Mutating a minibinder against a Vibrio outer membrane receptor protein

The target is an outer membrane receptor protein from Vibrio, or possibly one domain of it.

Target sequence: MTRQFYLNTLNLVLAAFIFTALSSQAFAASRHSFYGKTGVSTFKKEDHSQSGLYFQGGYNFNLTPFLALDLHYTRANSFNSDLSASSHDFTVEADGVGAGVKLEHYIGRVNLLAKTGVSALRITEEYWDSETLQFEKNKESITSPYIEVGIGMMSPWTKNLNISLNYNYQLANDVWDISTFSLNGHYSF

Starting binder sequence: DSEEEQRRLAVFAVALAAALQIWALRKQGSEESKEIEEQIYEQLEILYEAYPGAREMFEEIEELLNQ

Structure prediction before any mutation:
């Protein structure tokens, strides 16, 4: 399992959040931001995995130039193709809302970001049951803690737009891990 | 005080992040999740020592999350 990775990353992220919170930097910038992400999610279950399209839309309420509250809606589902029919007999979908906190740090026009929070996910699994000789569908609602890190830069073409590459890891439950690599567009106003 | 207000909001955000993690980990209930919870509480002690009032802030958030 990758739970030791989650623990180590969470400790680092929380330490960075604590340090940033204790540093006083009075500055008021944009109060609101919206973002959209698209990328690839990997749904891993024991020795099996499926990849699929990832989509997330979200909103930040900026508390300081470095800290924001984050709210989002996520939709991800495994690819539906003949390739999956040839090797593995399951598909996975996930959708839900989440809330968390974002930390940013700028180095010139480049920024590093970290998020942590929770998602309320509905995971729908479809698989071939060899005992019943048919596809079965299972739905499960879970609360999933997550961490996310990313690196981005301010767009040279559009003011108030930041483009980033993000990696997200969710502990969906004892059975599922969801990792996502995405391209994020973040607009502040 | 704009600086103190921003610091207070930032401490609140950290406390909220920690409380959300603990809340979600408790719902999962595994032994590994309990280890992660303990590490979060250790990190929070650093915050409590550095910012008076942070402990009460975190505890209030926890009470709200547990309904």
């Amino acid at each position: 399992m990758t739970r030791q990775f989650y623990l180590n990353t969470l400790n680092l992220v929380l330490a960075a959040f604590i340090f940033t919170a204790l540093s006083s930097q009075a500055f008021a910038a944009s109060r609101h931001s919206f973002y959209g992400k698209t990328g690839v999610s990997t749904f891993k279950k024991e020795d099996h995995s499926q990849s699929g399209l990832y989509f997330q839309g979200g909103y930040n309420f900026n508390l300081t130039p470095f800290l924001a509250l984050d709210l989002h809606y996520t939709r991800a589902n495994s690819f539906n193709s003949d390739l999956s029919a040839s090797s593995h007999d399951f598909t996975v979908e996930a959708d839900g809302v989440g809330a968390g906190v974002k930390l940013e740090h700028y180095i010139g026009r480049v920024n590093l970001l970290a998020k942590t929070g929770v998602s309320a996910l509905r995971i729908t699994e479809e698989y071939w049951d060899s005992e019943t000789l048919q596809f079965e569908k299972n739905k499960e609602s879970i609360t999933s803690p997550y961490i996310e890190v990313g690196i981005g830069m301010m767009s040279p073409w559009t003011k108030n737009l930041n483009i980033s590459l993000n990696y997200n890891y969710q502990l969906a439950n004892d059975v599922w891990d969801i990792s996502t690599f995405s391209l994020n567009g973040h607009y502040s106003f | 005080d704009s600086e103190e207000e921003q610091r207070r909001l930032a401490v609140f955000a950290v406390a909220l992040a920690a409380a959300l993690q603990i809340w979600a980990l408790r719902k999962q209930g595994s032994e590994e999740s309990k280890e992660i919870e303990e590490q979060i509480y250790e990190q929070l002690e650093i915050l409590y020592e550095a910012y008076p009032g942070a402990r009460e802030m975190f505890e209030e958030i926890e009470e709200l999350l547990n309904q």

Nothing here is measured in a lab: every structure and every effect is a computer prediction.

Trial 1. In the starting design, which is the first baseline, A17 on the binder's first helix rests against target V101. What does the mutation A17G do?

Prediction: It is computed to be unfavorable, and the baseline stays. The binder can no longer be placed on the target with confidence. Glycine removes a methyl group and loosens the helical backbone, and either effect could be responsible.

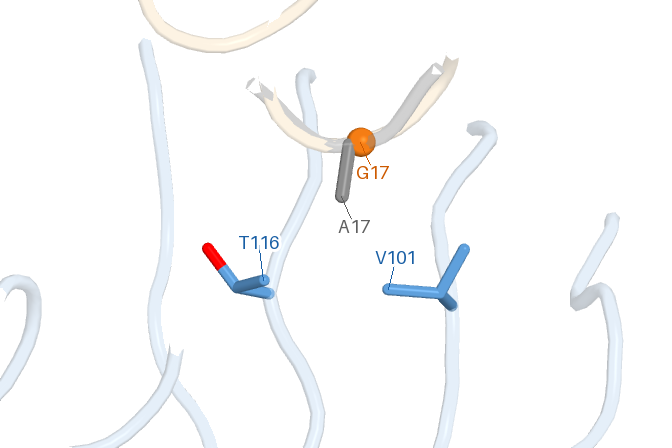
A17G is shown with target V101 and T116, with the old side chain in gray, the new in orange and the target's residues in blue. Dashes in these pictures mark polar contacts in a single prediction; the text follows the consensus of the predictions, so the two can differ.

Trial 2. Binder S33, on the second helix, only grazes target R3. How does S33T fare?

Prediction: The effect is computed to be neutral, so serine stays. Threonine makes the same glancing contact with R3, and its extra methyl group appears to add little, although some contacts shift elsewhere.

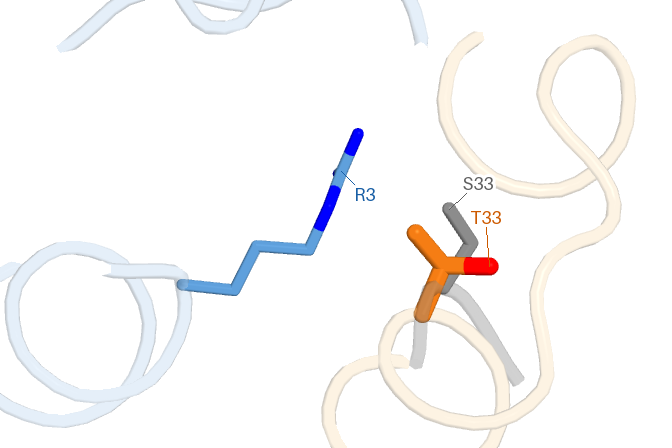
S33T is shown beside target R3.

Trial 3. On the first helix, binder L20 lies against target V118. What happens with L20F?

Prediction: This mutation is computed to be unfavorable and is dropped. No reliable bound arrangement emerges, so the new contacts are unknown. A rigid aromatic ring may be too bulky for the space that leucine fills.

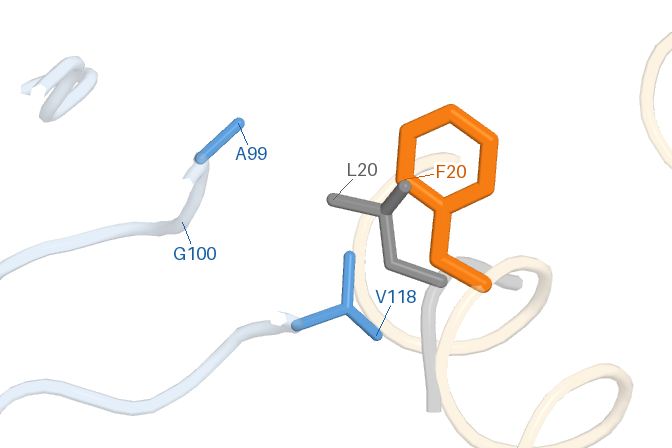
L20F is shown with target A99, G100 and V118.

Trial 4. Binder Q21, on the first helix, hydrogen-bonds to target Y6, T116 and the backbone of G117, and touches target L10 and P145. One turn away, binder A17 meets target V101. What comes of combining A17G with Q21N?

Prediction: The pair is computed to be strongly favorable and becomes the baseline. N21 keeps the bonds to target Y6 and T116 and the contact with L10, but leaves G117 and P145. G17 only brushes target V101 and T116. Binder A13 and L16 now reach V101 and binder L9 meets target L63, while binder L47 loses target I18. Because A17G alone is unfavorable, the gain points to Q21N. Its shorter amide may let the helix settle closer while still satisfying its polar partners.

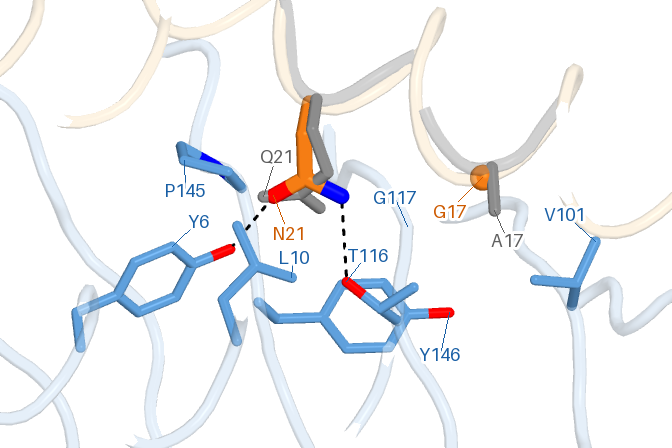
Q21N and A17G are shown with target Y6, L10, V101, T116, G117, P145 and Y146.

Trial 5. Binder E3, at the start of the first helix, skims target S24 and A26, while W23 farther along covers target V118 and T143. What do E3W and W23T do together?

Prediction: They are computed to be strongly unfavorable, and neither is kept. W3 only skims target S24 and Q25, and T23 has no stable partner. Binder L9 also loses target L63, among other losses. Removing the broad ring at position 23 is a plausible cause, but this trial cannot separate the two mutations.

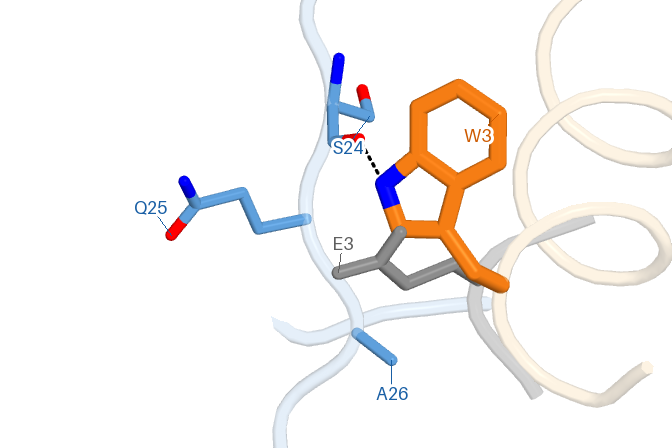
E3W is shown with target S24, Q25 and A26.

Trial 6. Binder E3 again lies at the fringe of target S24 and A26, and binder K27, late in the first helix, leans on target T143. What is the effect of E3D with K27R?

Prediction: The combination is computed to be neutral, leaving the baseline as it is. D3 hydrogen-bonds to the backbone of target A26, and R27 still meets T143. Both mutations preserve charge, which may be why so little changes.

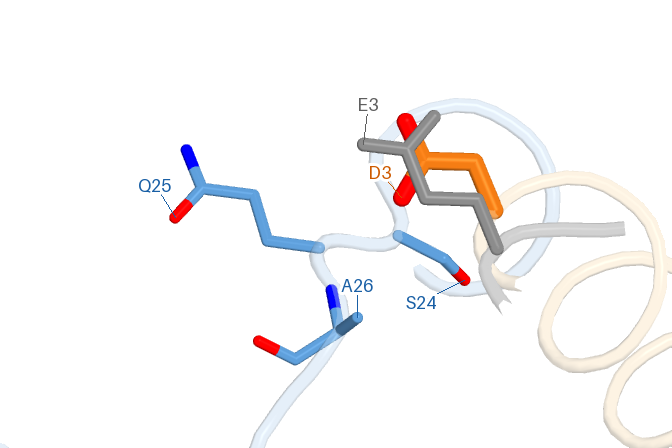
E3D is shown with target S24, Q25 and A26.

Trial 7. Binder E32, on the second helix, lies against target R3 and forms a salt bridge with it. How does E32I compare?

Prediction: Isoleucine is computed to be unfavorable and is not adopted. It still touches R3, but the salt bridge is gone. A purely nonpolar side chain is probably a poor neighbor for the charged end of arginine.

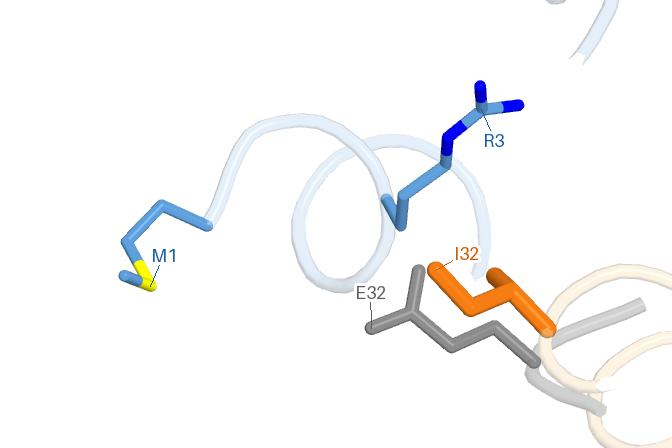
E32I is shown with target M1 and R3.

Trial 8. The baseline still pairs binder E32 with target R3 through a salt bridge. What does E32Q do?

Prediction: This change is computed to be neutral, and glutamate stays. Q32 lies against R3 without a salt bridge. Taken with trial 7, this suggests that polarity matters more here than the negative charge itself.

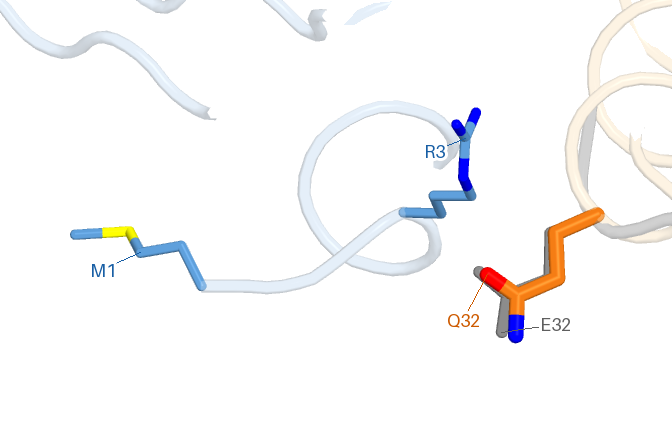
E32Q is shown with target M1 and R3.

Trial 9. Binder K27 rests on target T143. What happens when K27R is made alone?

Prediction: It is computed to be neutral and is not carried forward. R27 makes only light contact with T143, and binder E35 loses target L7. Either long, positive side chain seems acceptable at position 27.

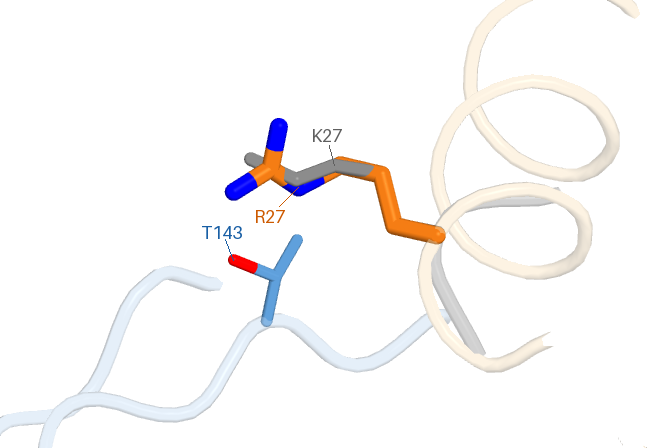
K27R is shown beside target T143.

Trial 10. Binder L9, on the first helix, makes a nonpolar contact with target L63. How does L9K fare?

Prediction: The mutation is computed to be favorable and joins the baseline. K9 keeps the contact with L63, probably through the hydrocarbon part of its side chain, and binder Q43 gains a hydrogen bond to the backbone of target N11. However, lysine also puts a positive charge near target R31, which would ordinarily repel it. The local contacts do not explain the gain.

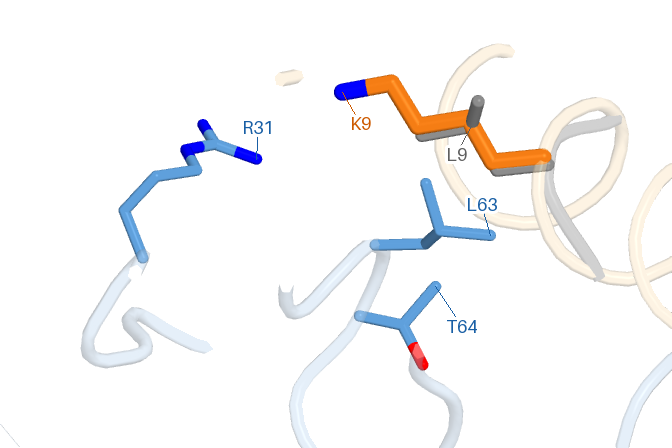
L9K is shown with target R31, L63 and T64.

Trial 11. Binder I40, on the second helix, sits against L10 and L14 of a target helix. What follows from I40F?

Prediction: The result is computed to be strongly unfavorable, so isoleucine stays. F40 touches both leucines and also target N11, but binder E35 loses target L7 and binder I36 loses target Y6. The larger ring may wedge the helices apart at its neighbors' expense.

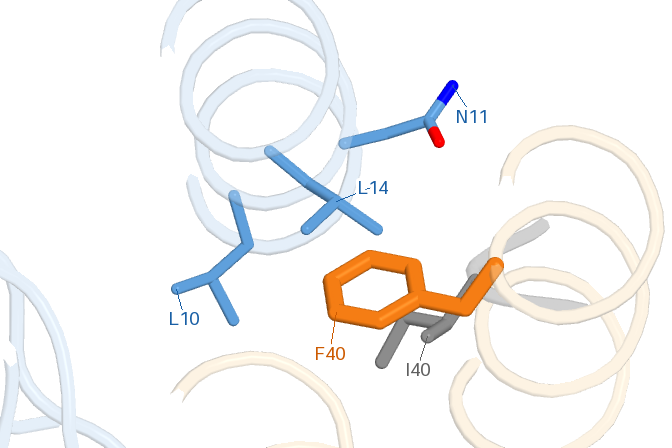
I40F is shown with target L10, N11 and L14.

Trial 12. Binder W23 spans V118 and T143 on the target's strands. What does W23E do?

Prediction: Glutamate is computed to be strongly unfavorable and is discarded. E23 makes no lasting contact, binder L20 loses target G117, and binder K27 loses target T143. With position 23 now changed alone, tryptophan's broad surface appears to anchor this end of the helix in a way that a smaller polar side chain cannot. That reading also fits the threonine in trial 5.

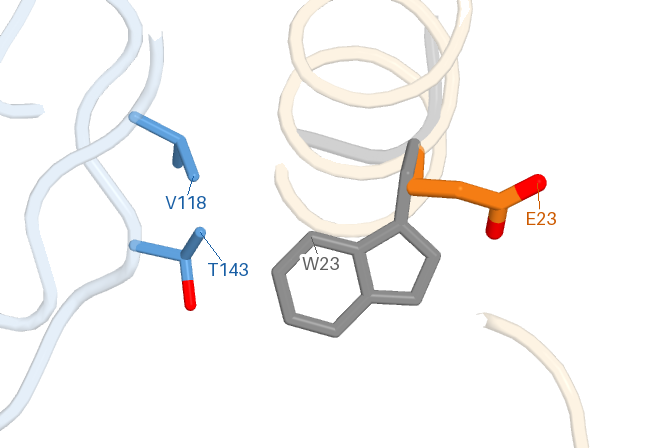
W23E is shown with target V118 and T143.

Trial 13. Binder Q6, early in the first helix, touches A26 in a target loop and hydrogen-bonds to the backbone of target F27. What is the effect of Q6Y?

Prediction: It is computed to be neutral, and the baseline holds. Y6 spreads over target S24, Q25, A26, F27, T64 and P65 but lacks the hydrogen bond. Covering more of these loops appears to bring no net benefit.

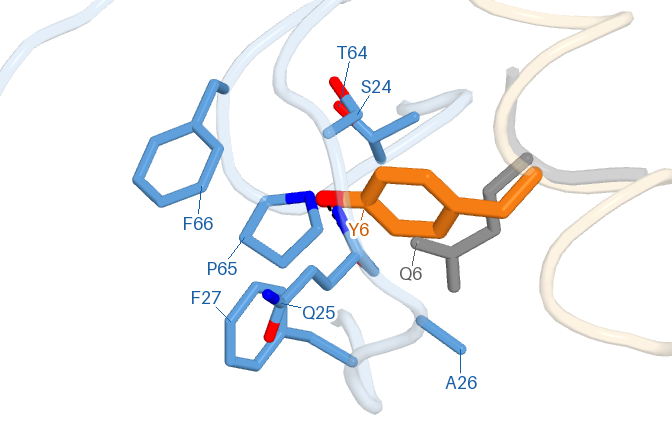
Q6Y is shown with target S24, Q25, A26, F27, T64, P65 and F66.

Trial 14. Binder F12, in the middle of the first helix, lightly touches target L63 and L69, while binder E35 on the second helix meets target L7. What comes of F12P with E35N?

Prediction: Together they are computed to be strongly unfavorable, and both are dropped. The binder's position on the target becomes uncertain. Proline is the likelier cause, since it lacks the backbone hydrogen that a helix needs for bonding, but neither mutation is tested alone.

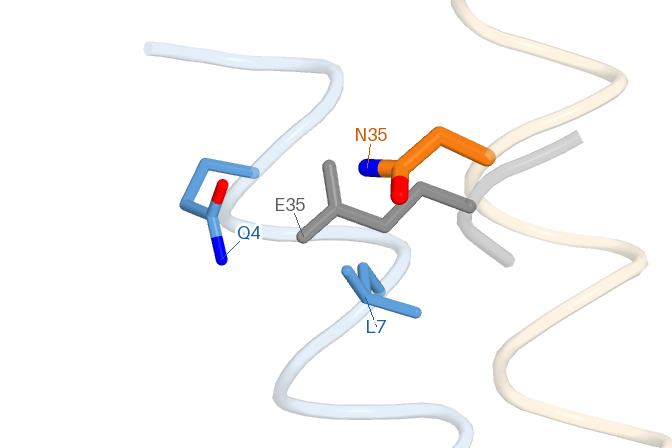
E35N is shown with target Q4 and L7.

Trial 15. Binder G17, carried since trial 4, makes only faint contact with target V101 and T116. What happens with G17A?

Prediction: Alanine is computed to be favorable and enters the baseline. Its methyl group fits against target F17 and V101, and it probably steadies the helix as well. Alanine is thus preferred to glycine with either glutamine or asparagine at binder position 21, which supports crediting Q21N in trial 4. A favorable pair can conceal an unfavorable member.

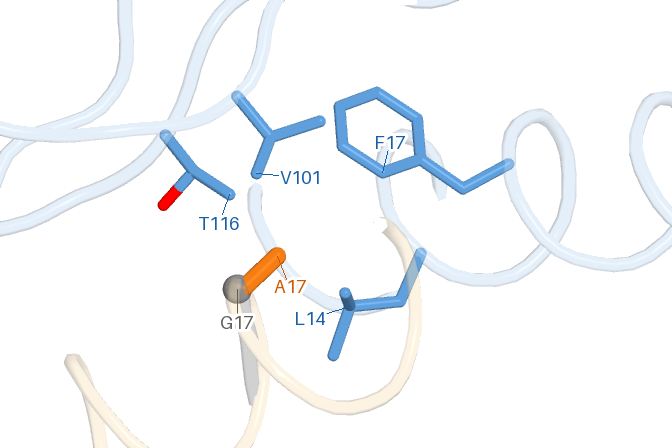
G17A is shown with target L14, F17, V101 and T116.

Trial 16. Binder Q6 still touches target A26 and bonds to the backbone of target F27. How does Q6S compare?

Prediction: The swap is computed to be neutral, so glutamine remains. S6 only grazes target S24, Q25, A26 and T64. Since serine and tyrosine both do about as well as glutamine, neither size nor the backbone bond seems decisive here.

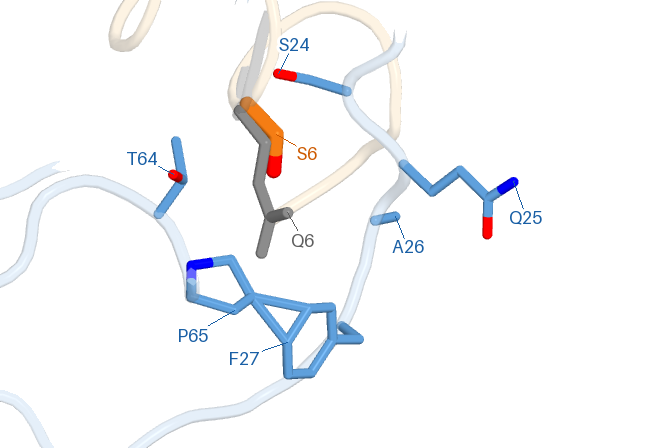
Q6S is shown with target S24, Q25, A26, F27, T64 and P65.

Trial 17. Binder I40 remains against target L10 and L14. What does I40Y do?

Prediction: Tyrosine is computed to be strongly unfavorable and is not kept. It touches target L10, N11 and L14 and hydrogen-bonds to the backbone of L10, while binder L47 gains target I18 and L22. On the first helix, however, binder L16, A17 and L20 lose target V101, F17 and G117, respectively. As with phenylalanine, the ring seems to gain local contacts while unseating other parts of the binder.

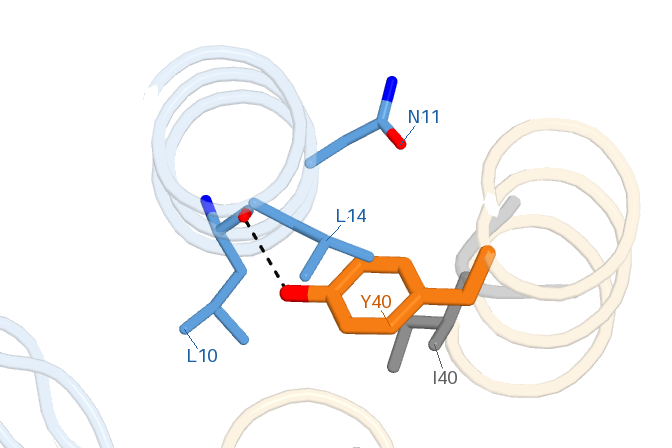
I40Y is shown with target L10, N11 and L14.

Trial 18. In the current baseline, binder S33 hydrogen-bonds to target R3, and binder A50, farther along the second helix, touches target L22. What is the effect of S33A with A50I?

Prediction: The pair is computed to be unfavorable, and the baseline stands. A33 has no stable contact, while I50 still meets L22. Binder Q6 and K9 gain bonds to the target backbone, but binder A17 loses target F17 and V101, and binder Q43 loses its bond to target N11. The missing hydroxyl, the added bulk or both could be responsible.

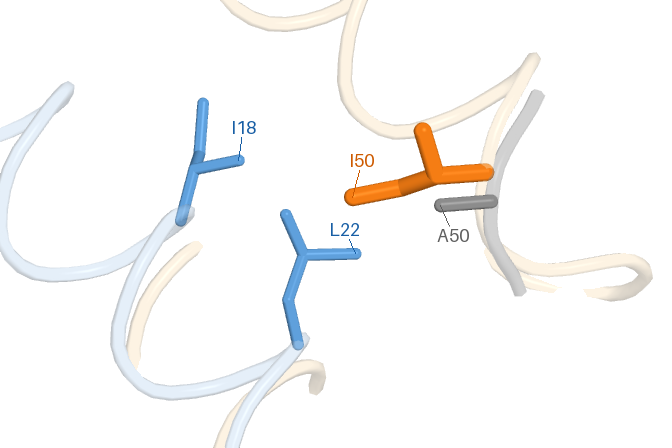
A50I is shown with target I18 and L22.

The best design overall is the baseline set in trial 15. It differs from the start by L9K and Q21N, a combination computed to be strongly favorable, and its interface is predicted with confidence.

Final binder sequence: DSEEEQRRKAVFAVALAAALNIWALRKQGSEESKEIEEQIYEQLEILYEAYPGAREMFEEIEELLNQ

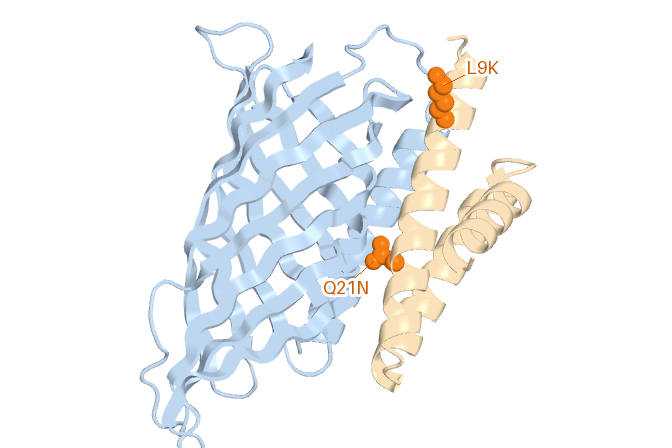
The whole final complex is shown with the target in pale blue, the binder in pale orange and the side chains changed by L9K and Q21N as orange spheres.

The predictions favor a binder whose first helix lies close against the target's strands and helical segment. Asparagine is preferred to glutamine at binder position 21, where it bonds to target Y6 and T116. Around it, the favored side chains are nonpolar and matched in size to their sites: alanine at 17 against target F17 and V101, leucine at 20 against target G117 and V118, and tryptophan at 23 across target V118 and T143. Lysine is preferred to leucine at 9, beside target L63, for reasons that remain unclear.

On the binder's second helix, the predictions favor isoleucine at 40 against target L10 and L14, and a polar residue such as glutamate or glutamine at 32 beside target R3. Binder position 6 accepts both small and large side chains, and positions 3, 27 and 33 tolerate the conservative swaps tried. The changes to avoid in the binder are aromatic rings at 20 or 40, glycine at 17, a smaller polar residue at 23, isoleucine at 32 and probably proline within the first helix. Added contact at one position is not expected to help if it disturbs the fit elsewhere.